# Designing a nanobody against an archaeal DUF371 protein

The target is a DUF371 domain-containing protein from Archaea: MEITIVGTGHKNINATHKTTLEITKEPYLTPTGDCIVGINIDKSMVDFSEEIREKIRSSDKIIVEIIVGDLKETIVGKGHKDLILNHPTDIVIRKSNFICPRTLIINADKSANDLNREIVERLKKGENLIFKIIIL

The starting nanobody, numbered sequentially along its chain: QVQLAESGGGLVQPGGSLRLSCSASGGTDSIRRMGWYRQAPGKQRELVASIGIIGKGGTNYADSVKGRFTISRDNVEKRVYLEMNNLKPEDTAVYYCNAVKGPYDYWGQGTQVTVSS

A model of the two together, with the target as the first chain:
């Protein structure tokens, strides 16, 4: 099962946060948003079906792919039974096990700081981001 | 640390109105969004309404409250308000103010709203 979300880059994307990575529907980004790697996303967790939410909650392995042009970053984490998965604007990947209404997956192996810097530089130039969620 | 203080909860009859207020203090200069969540006993905390603090103040509402609730902001005082009209028993919950600053969420202590005949 796979969900594809499309967003855009922004000149203020720094991708320096050590424990989280975020994409958002919001069109604004200041330099203090150091976890945000994509803005203006076309859909968020509010748009998930309940079937998708249950598959995420029950999965011990979820793959997220971040694709910018011909470059790809792969992030692996897991779901949790307490994930809410209906936030209207924000989607957050966490290395920790912290759950809030914005959390998509926990115990991820990568955060914003771990992204390939070539991906980050292309995002800073405003290139589009594809965010794929692969549920096994 | 951002600190949030809610007020305005209470007991009201069905069809009634309440206005919640939340003030933010401490480290408020990078808050990007504020809003209201609610949690009924035995249920998950759910978004009620949010408003952008940066930019034009875009709003989001849960479907269950659209047309009945209105969120607004005062960026000078770092306050947000929730006007709740045509209240229903299913609106009964603890209402929490929320602020988003970078990757972090901050929460108030909550204010009880009870809608009962």
């Amino acid at each position: 099962m796979e969900i594809t979300i499309v967003g855009t880059g922004h000149k203020n994307i720094n991708a320096t946060h050590k424990t989280t990575l975020e994409i958002t529907k919001e069109p604004y980004l200041t330099p203090t948003g150091d976890c945000i790697v994509g803005i203006n996303i076309d859909k968020s967790m509010v748009d998930f079906s309940e079937e998708i939410r249950e598959k995420i909650r029950s999965s011990d392995k979820i793959i997220v792919e971040i694709i910018v042009g011909d470059l790809k970053e792969t992030i692996v984490g897991k779901g949790h039974k307490d994930l809410i998965l209906n936030h209207p604007t924000d989607i957050v990947i966490r290395k920790s096990n912290f759950i809030c209404p914005r959390t998509l997956i926990i115990n991820a192996d990568k955060s914003a700081n771990d992204l390939n810097r070539e991906i980050v530089e292309r995002l800073k130039k405003g290139e589009n981001l594809i965010f794929k969620i692969i549920i096994l | 640390q951002v600190q949030l203080a809610e007020s305005g909860g209470g007991l009201v009859q069905p069809g009634g109105s309440l206005r919640l207020s939340c003030s933010a203090s401490g480290g408020t200069d990078s808050i990007r969004r504020m809003g209201w969540y609610r949690q009924a006993p035995g249920k998950q905390r759910e978004l009620v309404a949010s408003i952008g603090i940066i930019g034009k103040g875009g709003t989001n509402y849960a479907d269950s409250v659209k047309g009945r609730f209105t969120i607004s902001r005062d960026n000078v005082e770092k306050r947000v308000y929730l006007e709740m009209n045509n209240l229903k028993p299913e609106d009964t919950a603890v209402y929490y103010c929320n602020a988003v600053k970078g990757p972090y969420d901050y929460w108030g202590q909550g204010t009880q709203v009870t809608v009962s005949s």

All structures and binding outcomes here are computed predictions, with no measurements behind them.

Problem: The binder's V100 grazes target R102, its G102 makes only faint contacts, and its Y104 hydrogen-bonds to target H17. Is combining V100→I, G102→D and Y104→D in CDR3 harmful or helpful?

Solution: Helpful, according to the prediction, so this variant becomes the baseline. I100 packs against target R102, while D102 forms a salt bridge with that arginine and touches target C35. Together these gains probably outweigh the lost contacts, including the H17 bond, and D102's closeness to the target's acidic E22 and D90.

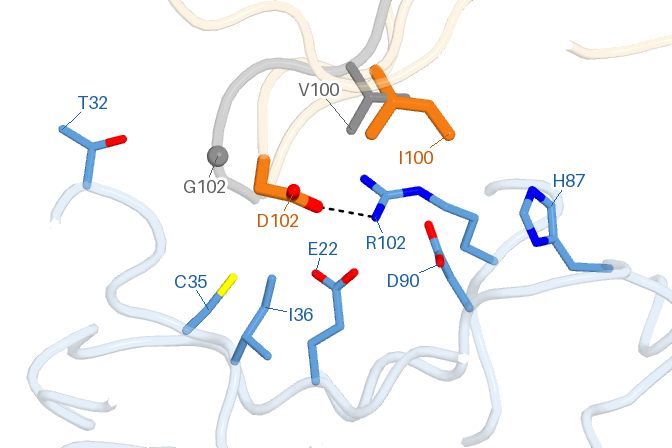
G102→D and V100→I (old side chains gray, new orange) near target E22, C35, D90 and R102 (blue). Each close-up shows one of several predicted models, with close polar atoms joined by dashes; the text counts only contacts that most of the models share.

Problem: The binder's I54 rests on target Y28, P103 meets target H17 and R102, and D104 brushes that arginine. True or false: a variant with I54→Y, P103→R and D104→W binds about as well as the baseline?

Solution: False; predicted binding is far worse, with no reliable placement on the target. Three bulkier side chains may crowd the interface.

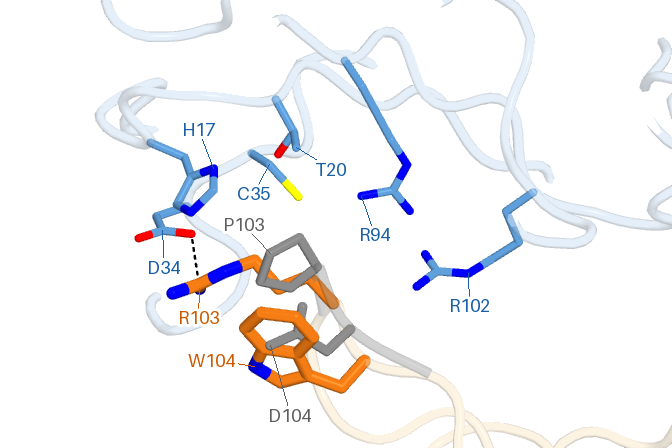
P103→R and D104→W near target H17, T20 and R102.

Problem: The binder's R33 and D102 form salt bridges with target E26 and R102 respectively, and I54 contacts target Y28. Do R33→A, I54→L and D102→N make it stick better?

Solution: No, modelled binding is much worse, and the binder's position is uncertain. Removing two charge pairs is a plausible cause.

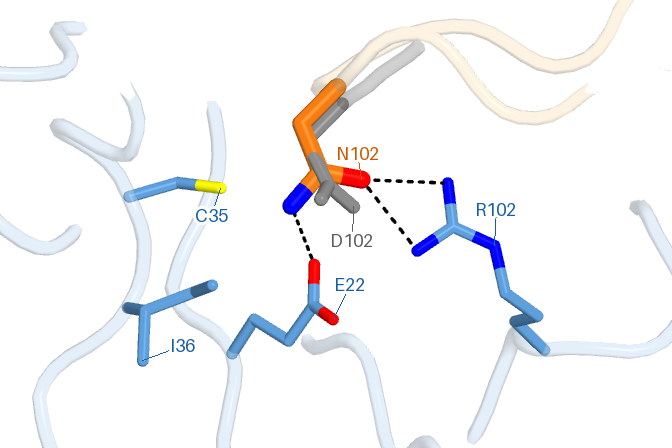
D102→N near target E22, C35 and R102.

Problem: The binder's R32, in CDR1, pairs with target E22, E26 and D90, I54 lies against target Y28, and D105 pairs with target R102. Are R32→L, I54→V and D105→S bad news?

Solution: Yes, very bad news for predicted binding, and no convincing complex emerges. Leucine cannot balance the acidic cluster, nor serine the arginine, which may explain the loss.

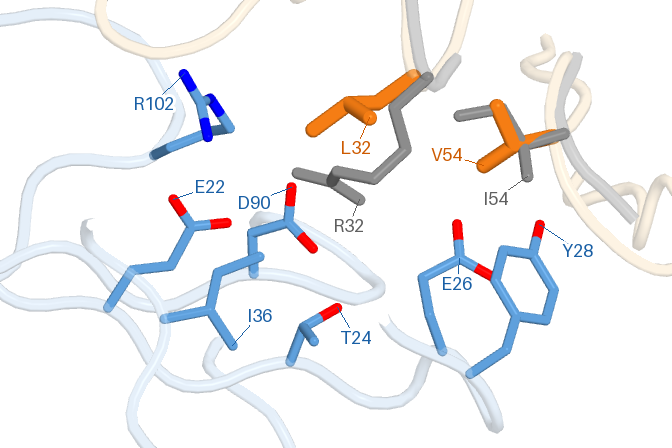
R32→L and I54→V, laid onto the baseline's pose, near target E22, E26, Y28 and D90.

Problem: The binder's R33 pairs with target E26, G55 skims target Y28, and P103 sits against target H17. What do R33→Q, G55→W and P103→V do to affinity?

Solution: They sharply reduce predicted affinity. With no dependable structure, the lost charge, added bulk and missing proline ring all remain suspects.

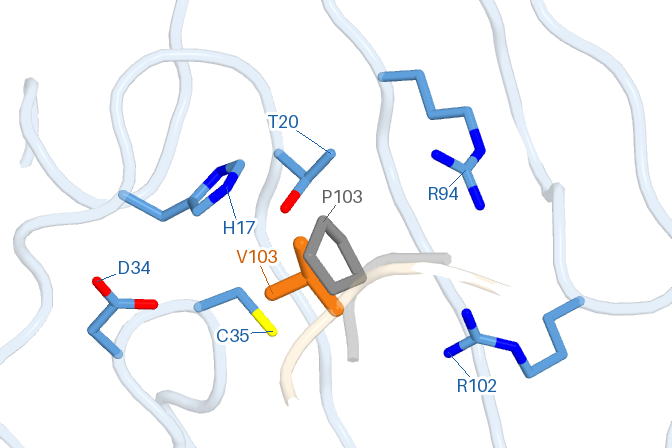
P103→V near target H17, T20 and R102.

Problem: The binder's P103 rests on target H17 and makes a backbone hydrogen bond to target R102. Is P103→S alone harmful or helpful?

Solution: Very harmful, the prediction says. Serine keeps both contacts and adds a hydrogen bond to H17, though binder R32 loses its salt bridge to target E26. The local contacts do not explain so large a drop; proline's rigid ring may hold CDR3 in shape.

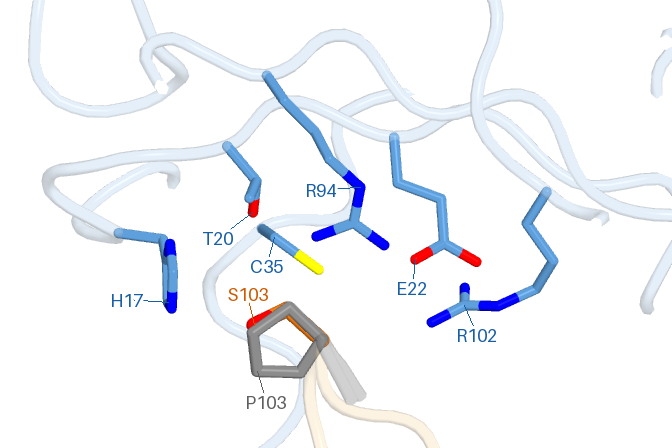
P103→S near target H17, C35 and R102.

Problem: The binder's S30 brushes target T32, R32 engages the acidic cluster, and D102 pairs with target R102. True or false: S30→G, R32→K and D102→G leave binding about equal?

Solution: False; computed binding is far weaker, with no trustworthy arrangement. Lysine keeps the charge but may not span several carboxylates as arginine does, and glycine gives up D102's salt bridge.

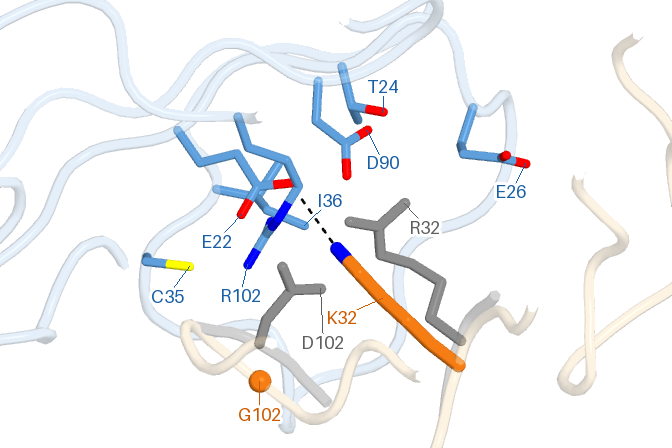
R32→K and D102→G near target E22, E26, D90 and R102.

Problem: The binder's R32 and D102 make those same salt bridges, and I54 leans on target Y28. Do R32→K, I54→L and D102→G improve its grip?

Solution: No, expected binding is much worse, and the complex is again unresolved. The two replacements shared with the previous variant look responsible, although neither is tested alone.

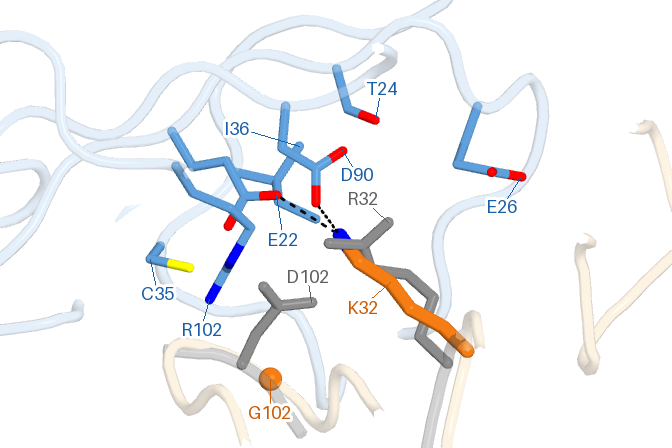
R32→K and D102→G beside target E22, E26, C35, D90 and R102.

Problem: The binder's R33, in CDR1, forms a salt bridge with target E26. Is R33→H bad news?

Solution: Yes, predicted binding is worse. Histidine touches and hydrogen-bonds to E26, but neither it nor binder R32 now forms a salt bridge there. A shorter, mostly neutral side chain probably suits this acid less well.

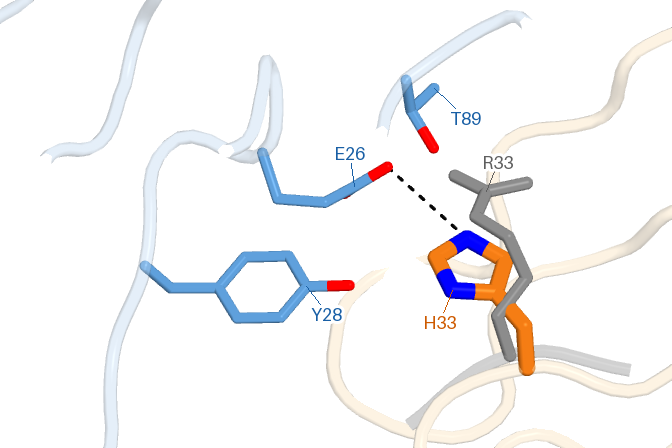
R33→H near target E26, Y28 and T89.

Problem: The binder's G55 grazes target Y28, while I100 packs against target R102 and D105 pairs with it. How do G55→S, I100→T and D105→E affect affinity?

Solution: They leave predicted affinity about the same, so the baseline stays. S55 hydrogen-bonds to target E26, and E105 keeps the salt bridge while touching target C100, but T100 hardly reaches target R102. Gains and losses may cancel.

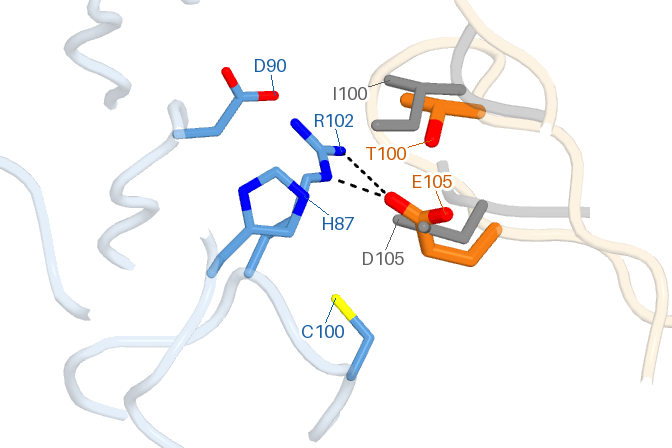
D105→E and I100→T near target C100 and R102.

Problem: The binder's P103 contacts target H17 and, through its backbone, target R102. Does P103→L harm or help?

Solution: It greatly harms modelled binding, leaving no credible docked structure. A hydrophobic side chain apparently cannot substitute for proline's compact ring.

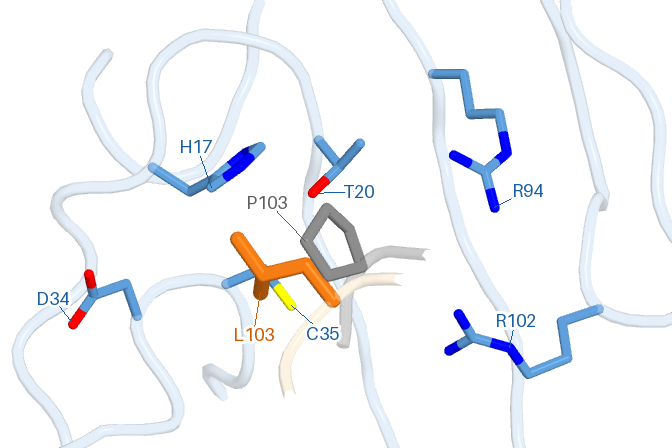
P103→L near target H17, T20 and C35.

Problem: The binder's G52, in CDR2, has no lasting contact with the target. True or false: the G52→S variant and the baseline bind about equally?

Solution: False; the variant is predicted to bind better and becomes the baseline. Serine hydrogen-bonds to target E26, which likely helps by adding a partner for that acid without displacing the binder's arginines.

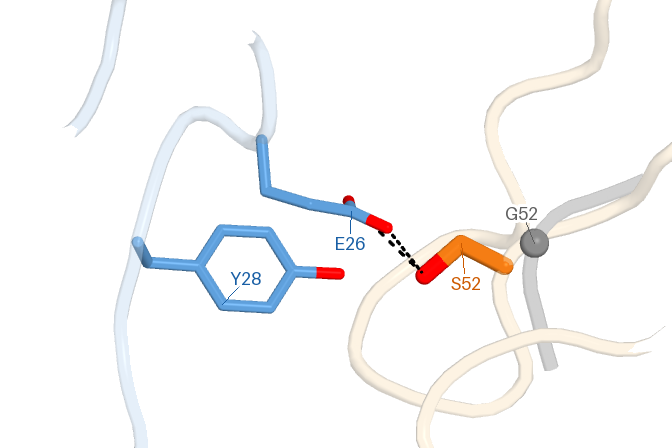
G52→S near target E26 and Y28.

Problem: In the binder's CDR2, I53 makes no consistent contact, while G55 and K56 only brush target Y28. Do I53→L, G55→A and K56→G make it stick better?

Solution: Yes, predicted binding improves, and all three join the baseline. L53 still lacks steady contact, and A55 and G56 merely graze target P27. The benefit may be indirect: binder I54 shifts from target Y28 to E26, S30 hydrogen-bonds to target T32, and R33 packs against target T89.

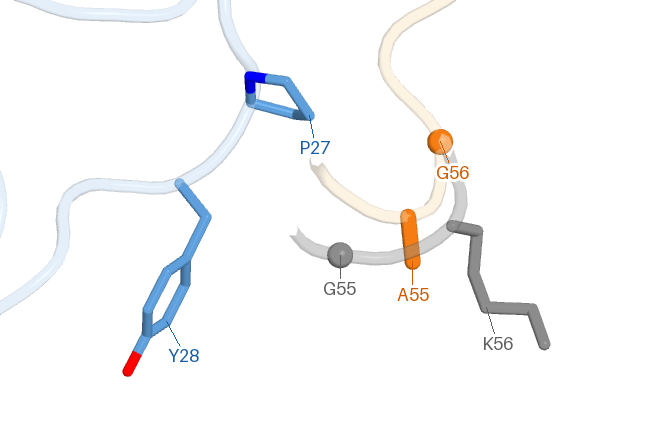
G55→A and K56→G near target P27 and Y28.

Problem: The binder's P103 now nestles against target H17 and T20. Is P103→A bad news?

Solution: Yes, computed binding falls steeply. Alanine keeps the backbone bond to target R102 but packs against target C35 instead of H17 and T20. Again, proline's shape and stiffness seem to matter.

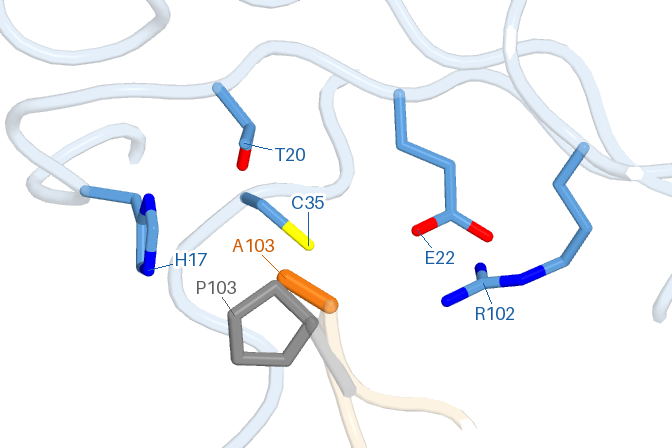
P103→A near target H17, T20, C35 and R102.

Problem: The binder's G57 skims target E26 and P27, while I100 and D105 both engage target R102. What do G57→M, I100→Q and D105→Y do to affinity?

Solution: They greatly reduce expected affinity, and the binder cannot be placed reliably. Losing the salt bridge and hydrophobic packing at target R102 may be why.

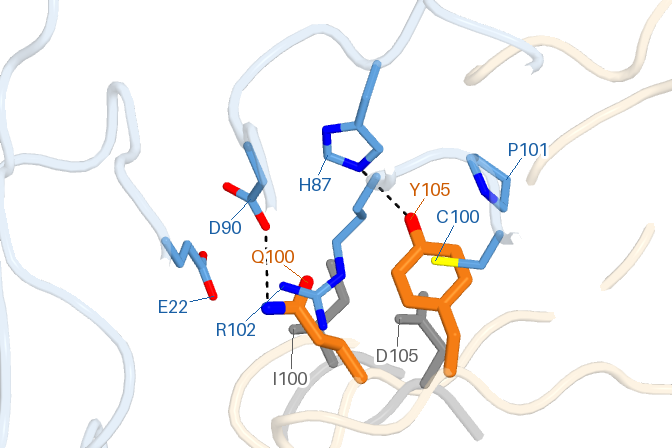
D105→Y and I100→Q near target C100, P101 and R102.

Problem: The binder's I54 rests on target E26 and P27, A55 brushes that proline, and D105 pairs with target R102. Are I54→V, A55→G and D105→W harmful or helpful?

Solution: Very harmful in the prediction, which yields no clear binding mode. Every variant lacking an acid at binder position 105 fares badly, suggesting its salt bridge matters, though each carries other replacements too.

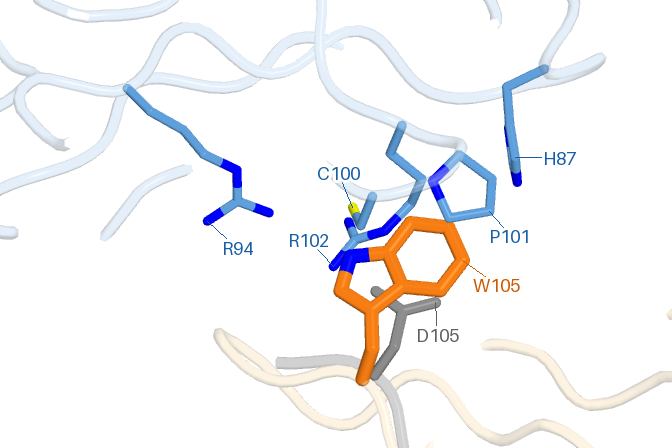
D105→W, laid onto the baseline's pose, near target C100, P101 and R102.

The best design carries G52→S, I53→L, G55→A, K56→G, V100→I, G102→D and Y104→D. Its interface is confidently modelled, and it is predicted to bind far better than the start.

Its sequence: QVQLAESGGGLVQPGGSLRLSCSASGGTDSIRRMGWYRQAPGKQRELVASISLIAGGGTNYADSVKGRFTISRDNVEKRVYLEMNNLKPEDTAVYYCNAIKDPDDYWGQGTQVTVSS

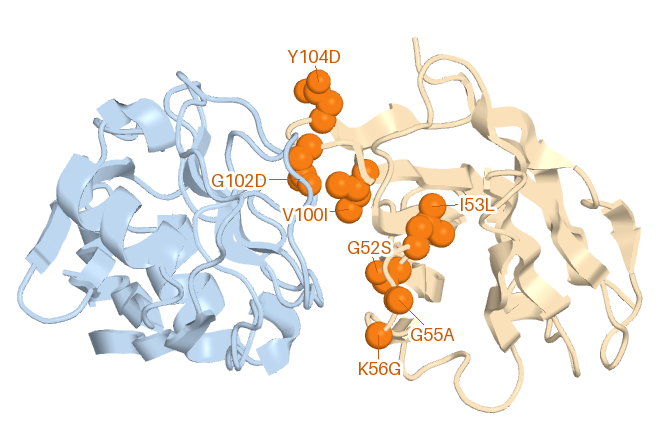
The final complex, with the target pale blue, the binder pale orange and the replaced side chains as orange spheres.

Against this target, the predictions favor matching two charged features. The target's acidic E22, E26 and D90 suit arginine at binder position 32, with a second arginine at 33 and a small hydrogen-bond donor, serine, at 52 both serving E26. The target's R102 suits acids at binder positions 102 and 105 and hydrophobic packing from I100, although that evidence comes from combined replacements.

They also favor proline at binder position 103, against target H17 and T20. The binder's I54 covers target E26 and P27, and its unvaried framework residues cover two more target prolines: L47 and N60 on P88, Y37 and W107 on P101. The changes to avoid, by these predictions, are replacing P103, trading away either CDR1 arginine, and removing the acids that face target R102.